Researcher: How does a small helical binder hold a surface that mixes arginines and glutamates with exposed aromatic rings and loop backbone? The target is a pyridoxamine 5'-phosphate oxidase family protein from Actinomycetota, and the starting design is a 76-residue minibinder.

Target sequence: MPKPHELDLPTCERLLWRGAFGRVGMVSPRGPEIVPVNYAVHGQAVLVHTAADGILARHANGADLVFEVDAVDHDYWRGFSVVARGRGELLDSLPEGATPPRAWAGGERRQVLRIAWSELTGRAVGRATGLETLLPVHRAFG

Starting binder: GLSAEELEAKIDELDEEIRALNKENSKALKVLRDAPTAEKKKARKTYEKITNALVAKKAVKNKEIFALEDQLVALQ

Structure prediction before any mutation:
Amino acid sequence: MPKPHELDLPTCERLLWRGAFGRVGMVSPRGPEIVPVNYAVHGQAVLVHTAADGILARHANGADLVFEVDAVDHDYWRGFSVVARGRGELLDSLPEGATPPRAWAGGERRQVLRIAWSELTGRAVGRATGLETLLPVHRAFG
Amino acid sequence: GLSAEELEAKIDELDEEIRALNKENSKALKVLRDAPTAEKKKARKTYEKITNALVAKKAVKNKEIFALEDQLVALQ
């Protein structure tokens, strides 16, 4: 099995900015939580729409959070994981100029969880060239 | 056919080309990040068009690399 290796910061940024789906890790009163989320990046922060009474809305504000995005290519035995660590902040609306997270499932989202990362790290296995090709294409609006 | 050394040299050249595309991609991202708030949404659309084109070029080069790697495995 190939040995994991660290990604440089510019690569972590490109992968984070290109992805659209990941997960938030946090500690709640019942213990560790992993919450799958659609996300977008704005500035140096991950933005996530929250369900009005979901676990993120109840517990993420002011909490130390981890956000992670990954992709794996089984055909060529390569993959990556990028991890952003920061404090959660619940907002009533998206920041001015932000592109909203693209949801795969419909529904109303009332609040925005913002994770301004203080740490951004990444690791890869296998060939690390062109890792962005493992992430979905973002279509520009015409 | 090509020797292992020749195959490795071709793979290295393609890797360098992808690294150059990575630098272009990071420059385009910096333009988006530096855009004024009033221009961010328009800058995001422009960035997405640019990055999609750059990643498509990386994908072609990755395919070439994988084919060369398959040839290297066949020599072993």

Modeller: It has to match charge, shape and hydrogen bonding together, using two helices. All structures and outcomes here come from computer prediction, with nothing measured in a lab. Each mutant alters the binder and is compared with the running best, initially the starting design.

Researcher: With Asp15Tyr, does the binder become less sticky toward the target?

Modeller: Yes, it is predicted to be far less sticky. Asp15, in the first helix, forms a salt bridge with target Arg127, and the mutant has no reliable bound arrangement. A bulky, neutral ring presumably cannot stand in for that carboxylate.

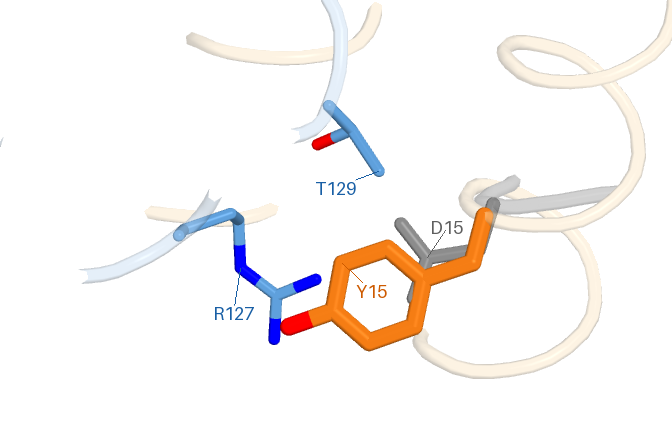
Asp15Tyr overlaid on the earlier pose near target Arg127 and Thr129, with the old side chain gray, the new one orange and target residues blue. Here and below, any dashes link polar atoms that lie close in one sampled model; the discussion ignores those that don't recur across predictions.

Researcher: Should Asn52Gln bind worse than the running best?

Modeller: Yes, far worse in the prediction. Asn52, in the second helix, hydrogen-bonds to target Arg18 and the backbone of His138. With glutamine, no convincing complex emerges. The amide remains, so the extra methylene probably carries it past its partners.

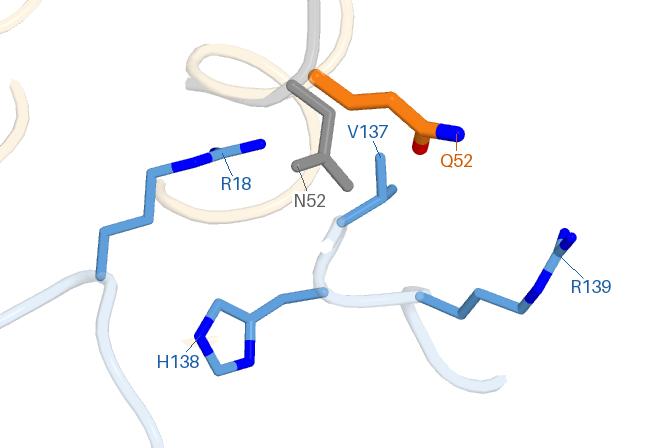
Asn52Gln overlaid on the earlier pose near target Arg18 and His138.

Researcher: What is the binding consequence of Phe66Val?

Modeller: Negligible, as modelled. Phe66, in the second helix, rests against target Tyr76 and Arg78, whereas valine makes no lasting contact. Binder Lys40 and Glu48 also lose packing against target His42 and His138, respectively. The ring apparently contributes little, so Phe66 stays only by default.

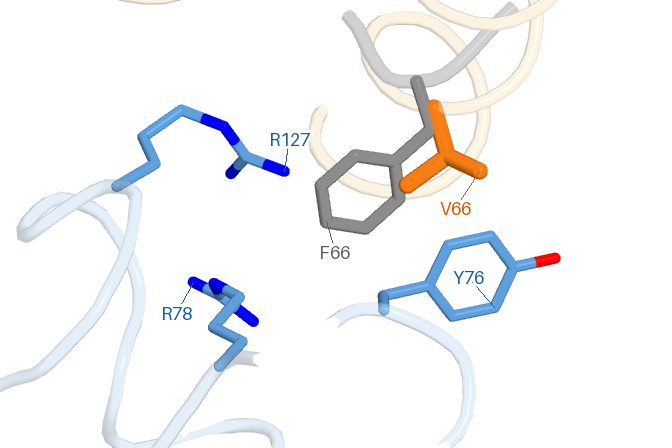
Phe66Val beside target Tyr76, Arg78 and Arg127.

Researcher: Say we put in Lys40Gln. Gain, loss or no real change?

Modeller: A predicted gain, and this becomes the running best. Both side chains lie against target His42 and Gly97, early in the binder's second helix, while binder Glu48 loses its contact with target His138. Those contacts don't explain the gain, though shedding a positive charge may suit this arginine-rich target.

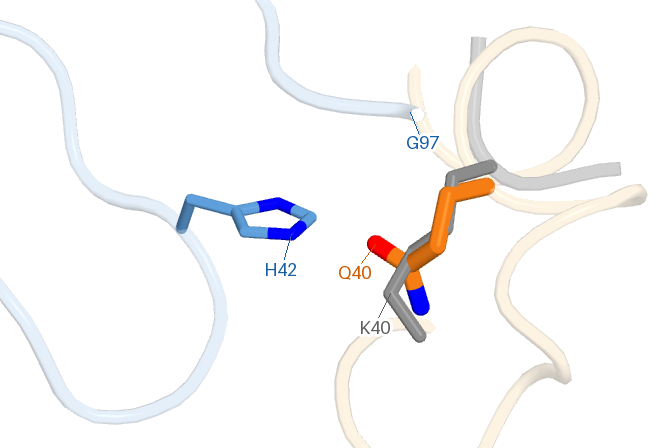
Lys40Gln beside target His42 and Gly97.

Researcher: Is Lys58Pro worse at binding than the running best?

Modeller: Yes, it is computed to be far worse. Lys58 pairs with target Glu132 and touches Gly130, though it sits near the like charge of Arg14. Proline only grazes target Thr133, and contacts shift as far away as binder Arg33, Lys41 and Arg44. Lacking a backbone NH, proline probably distorts the second helix.

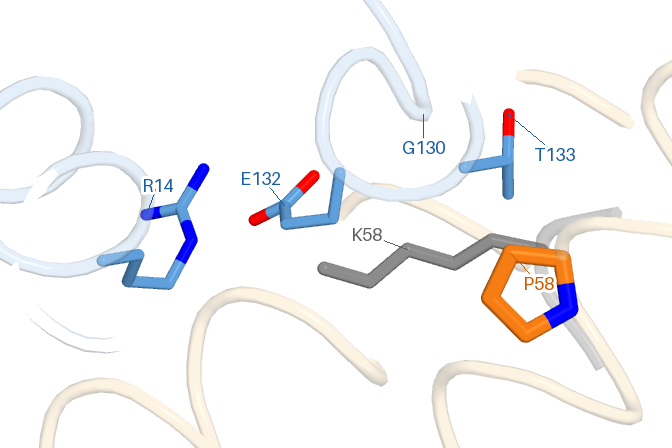
Lys58Pro near target Arg14, Gly130, Glu132 and Thr133.

Researcher: Does Glu48Arg make the binder less sticky?

Modeller: Yes, much less, by prediction. Glu48, in the second helix, only brushes target Phe141 in the running best, yet the mutant finds no dependable pose. So slight a contact cannot explain that. Charge reversal might, since Glu48 pairs with target Arg102 in the starting design.

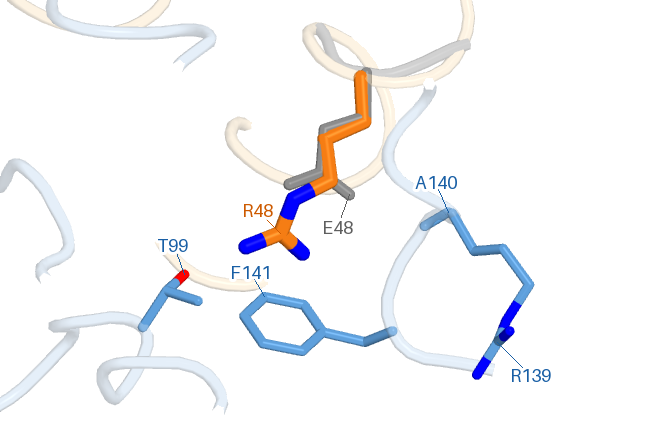
Glu48Arg overlaid on the earlier pose near target Arg139, Ala140 and Phe141.

Researcher: Should we expect Glu69Phe to bind worse?

Modeller: Yes, the expected binding is far weaker. Glu69, late in the second helix, forms a salt bridge with target Arg127, and phenylalanine leaves the placement of the binder uncertain. Together with Asp15Tyr, this suggests that Arg127 needs acidic partners from both helices.

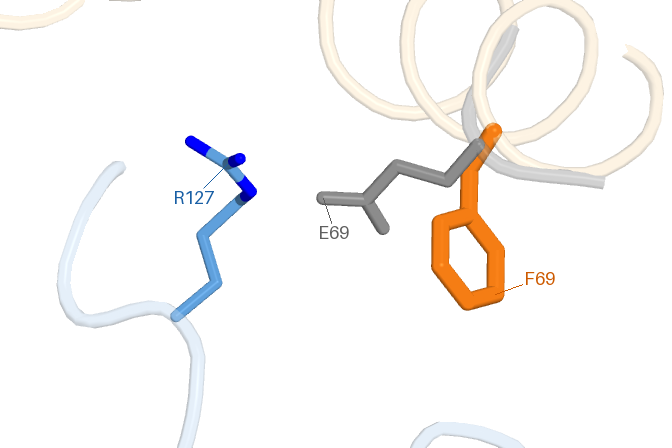
Glu69Phe overlaid on the earlier pose near target Arg127.

Researcher: How would you sum up Asn52Gly?

Modeller: A steep predicted decline. Glycine has no side chain to reach target Arg18 or the His138 backbone, and no well-defined complex results. Its flexibility may also loosen the helix.

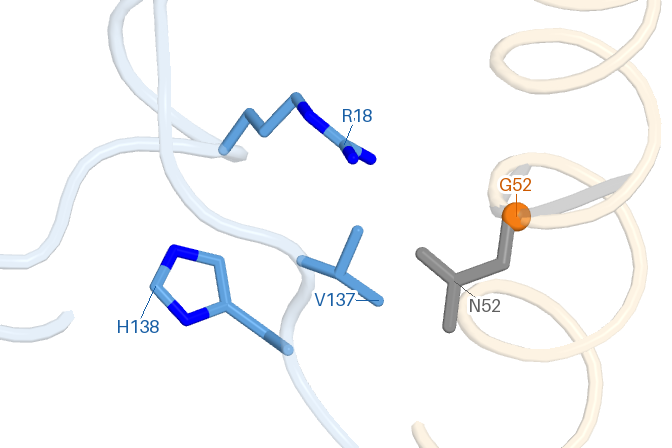
Asn52Gly overlaid on the earlier pose near target Arg18, Val137 and His138.

Researcher: Is Thr37Ile a gain, a loss or neither?

Modeller: No real change is predicted. At the start of the second helix, either side chain leans on target Glu96. A greasier residue seems to have little to gain against an acidic loop residue, and Thr37 is retained.

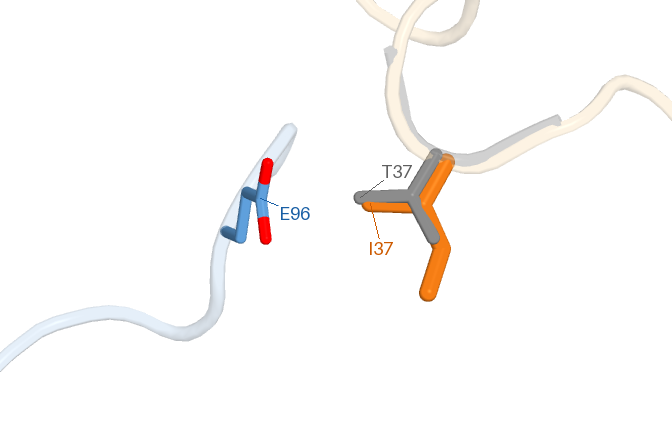
Thr37Ile beside target Glu96.

Researcher: Does Ile11Asp bind worse than the running best?

Modeller: Yes, far worse as modelled. Ile11, in the first helix, makes only glancing contact with target Arg127, and the mutant has no trustworthy docking position. An acid near arginine sounds attractive, but isoleucine may help pack the binder's own helices together. The interface contacts alone don't settle it.

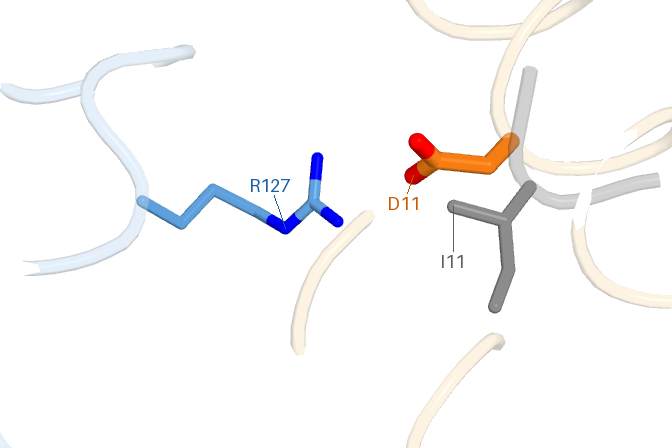
Ile11Asp overlaid on the earlier pose near target Arg127.

Researcher: Is the binder less sticky with Leu29Phe?

Modeller: Yes, predicted stickiness falls. Leu29, in the first helix, nestles against target Glu13, Arg14 and Trp17, and phenylalanine keeps only Glu13 and Trp17. Binder Arg33 leaves Trp17 as binder Tyr47 and Thr51 move onto it, and binder Arg44 gains a hydrogen bond to target Thr99. The larger ring seems to force a less favorable fit.

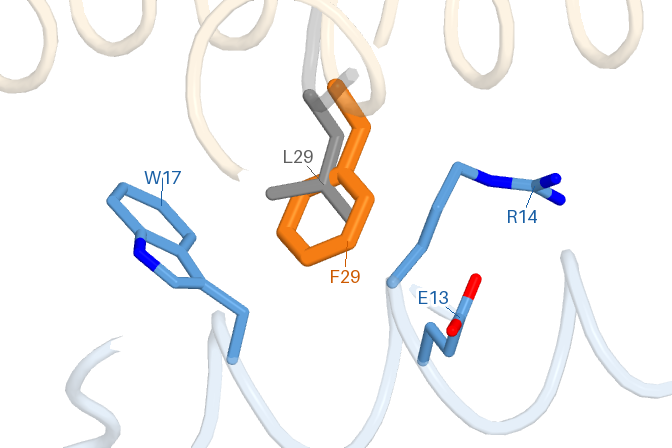
Leu29Phe beside target Glu13, Arg14 and Trp17.

Researcher: Should Lys58Arg bind worse than the running best?

Modeller: Yes, it is expected to bind worse. Arginine preserves the salt bridge to target Glu132 and remains near Arg14, but loses the Gly130 contact, while binder Arg44 comes off target Thr99. The bulkier positive group may be harder to accommodate beside a target arginine.

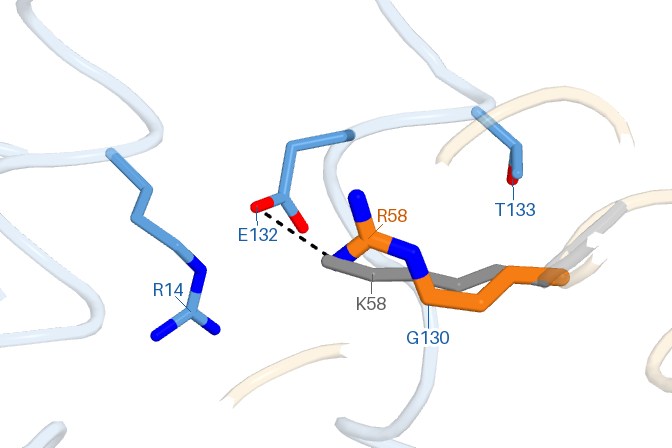
Lys58Arg near target Arg14, Gly130 and Glu132.

Researcher: In brief, what does Asn52Ala do to binding?

Modeller: A sharp decline is computed. Alanine cannot make the hydrogen bonds to target Arg18 and His138, and the binder again has no secure placement. Because alanine favors helices, the missing polar group is a likelier cause than backbone flexibility.

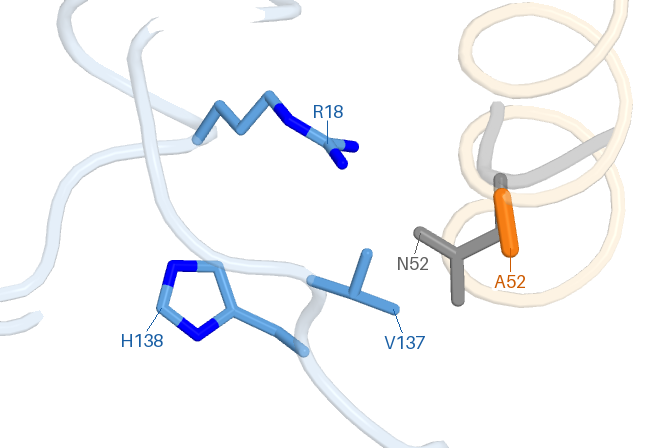
Asn52Ala overlaid on the earlier pose near target Arg18, Val137 and His138.

Researcher: And Asn52Asp: gain, loss or no real change?

Modeller: A gain in predicted binding, so Asp52 joins Gln40 in the running best. The hydrogen bond to target Arg18 becomes a salt bridge, and the bond to the His138 backbone survives. Aspartate also hydrogen-bonds to His138 itself and fits against it and Val137. It has asparagine's reach with a complementary charge, which suggests that both length and polarity matter here.

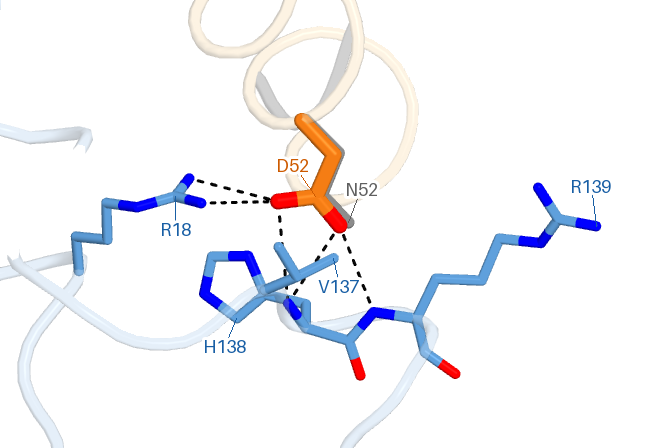
Asn52Asp beside target Arg18, Val137, His138 and Arg139.

Researcher: Is the double mutant Asn22Glu with Thr51Asp worse at binding?

Modeller: No, it is predicted to be better, and both substitutions enter the running best. Asn22, in the first helix, simply touches target Arg14. Glutamate adds a salt bridge to it and a hydrogen bond to the Gly130 backbone, despite nearing the like charge of target Glu132. Thr51, in the second helix, hardly reaches target Arg18 and His138, whereas aspartate pairs with the first and hydrogen-bonds to the second.

Binder Asp15 and Arg19 also gain contact with target Thr129, and binder Asn62 bonds to target Arg78. Charge complementarity is a plausible reason for the gain, but neither substitution can be credited alone.

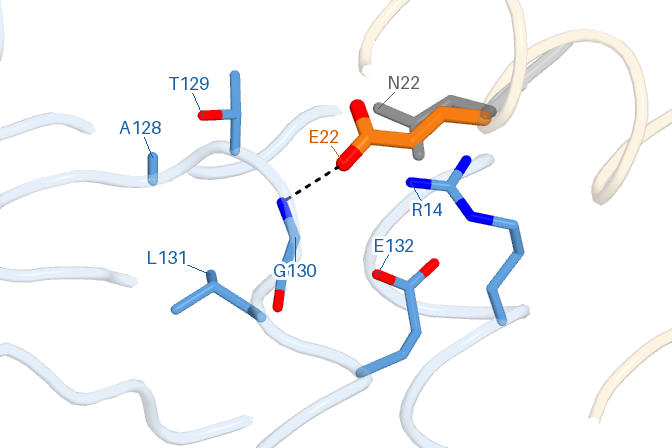
Asn22Glu near target Arg14, Gly130 and Glu132.

Researcher: Does Ala59Thr cost the binder any stickiness?

Modeller: No, it is modelled as about equally sticky. Ala59, in the second helix, sits against target Thr133. Threonine only skims that residue, and binder Lys58 loses touch with target Gly130. These contacts appear minor, and Ala59 stays.

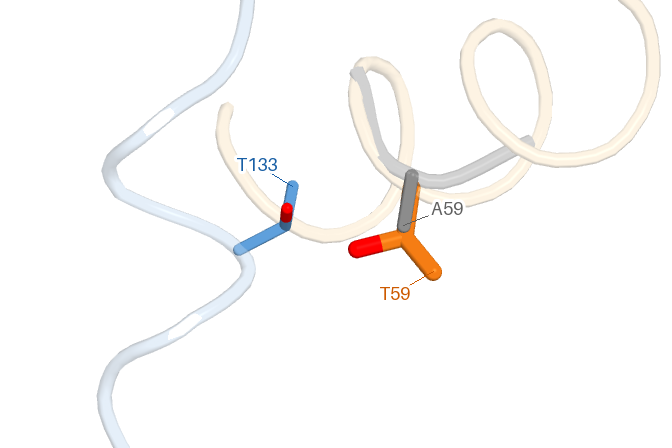
Ala59Thr beside target Thr133.

Researcher: Should Lys58Gln bind worse than the running best?

Modeller: No, about the same in the prediction, so Lys58 remains. Glutamine gives up the salt bridge to target Glu132 and only lightly touches that residue, Gly130 and Thr133. It also removes the repulsion with target Arg14, so the effects may cancel. This suggests that the proline and arginine results owe more to shape than to lost contacts, although the running best has since changed.

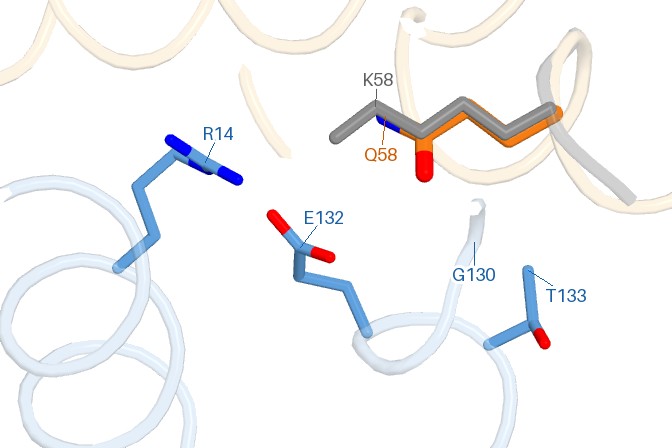
Lys58Gln near target Arg14, Gly130, Glu132 and Thr133.

Researcher: What is the effect of Leu32Ala with Arg44Lys?

Modeller: Neutral, by prediction, and neither is carried forward. Alanine still touches target Trp17 from the first helix. Lysine, in the second, keeps the hydrogen bond to the backbone of target Val41 but loses packing on Trp17 and Thr99. Binder Tyr47 moves onto Trp17, binder Lys41 reaches target Ala98, and binder Gln40 trades packing for a hydrogen bond with target His42. These adjustments may compensate for the smaller side chains.

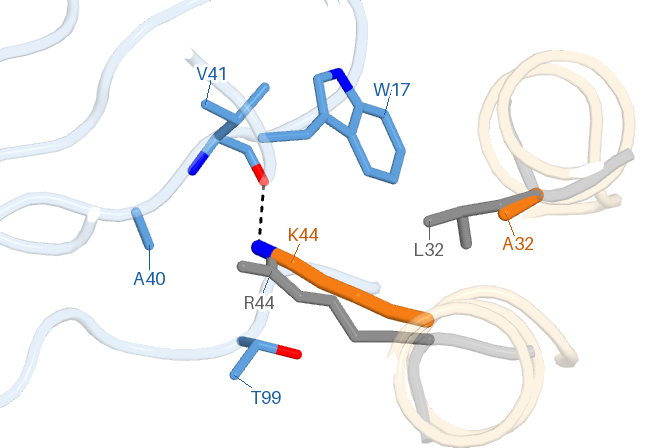
Leu32Ala and Arg44Lys near target Trp17, Val41 and Thr99.

Researcher: Say we put in Ser26Val. Gain, loss or no real change?

Modeller: A predicted loss. Ser26, in the first helix, hydrogen-bonds to target Arg14, while valine can only rest against it. Binder Lys58 also loses contact with target Gly130. The arginine seems to prefer a small polar partner here, and Ser26 is kept.

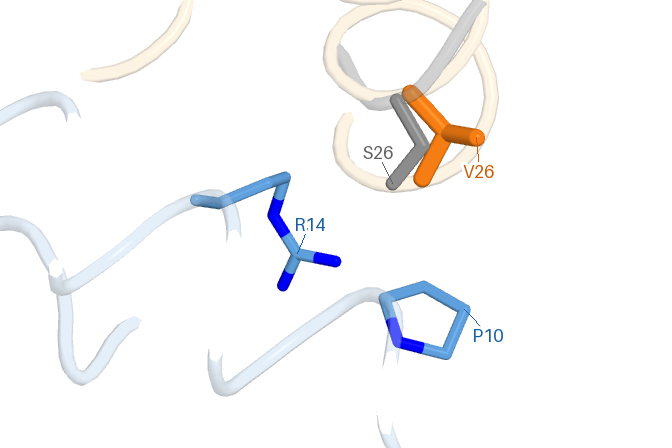
Ser26Val beside target Pro10 and Arg14.

Researcher: Which design comes out best overall?

Modeller: The one carrying Asn22Glu, Lys40Gln, Thr51Asp and Asn52Asp. Its interface is modelled with confidence, and it is predicted to bind far better than the starting design.

Final binder: GLSAEELEAKIDELDEEIRALEKENSKALKVLRDAPTAEQKKARKTYEKIDDALVAKKAVKNKEIFALEDQLVALQ

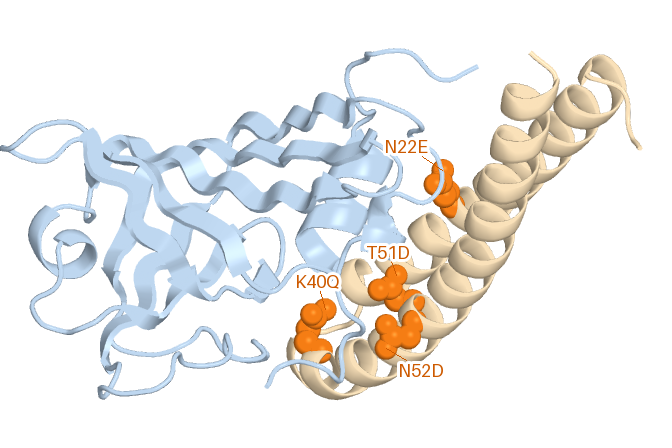
The final complex, with the target pale blue, the binder pale orange and side chains that differ from the start as orange spheres.

Researcher: What does this target want from a binder?

Modeller: The predictions favor acidic and polar side chains placed precisely against its arginines. Binder Asp15 and Glu69 flank target Arg127. Binder Asp51 and Asp52 meet target Arg18 and His138, with position 52 needing a short polar side chain, preferably charged. Binder Glu22 and Ser26 serve target Arg14, though the support for Glu22 and Asp51 is joint. Leucine suits binder position 29 against target Trp17, and glutamine is favored over lysine at 40.

Binder positions 37, 59 and 66 tolerate the alternatives tried, as do 32 and 44 together, and 58 accepts glutamine. The predictions argue against aromatic rings at 15, 29 or 69, valine at 26, arginine at 48 or 58, proline at 58, and lengthening or stripping the side chain at 52. They also disfavor an acid in place of Ile11, so negative charge appears to help only where the geometry suits it.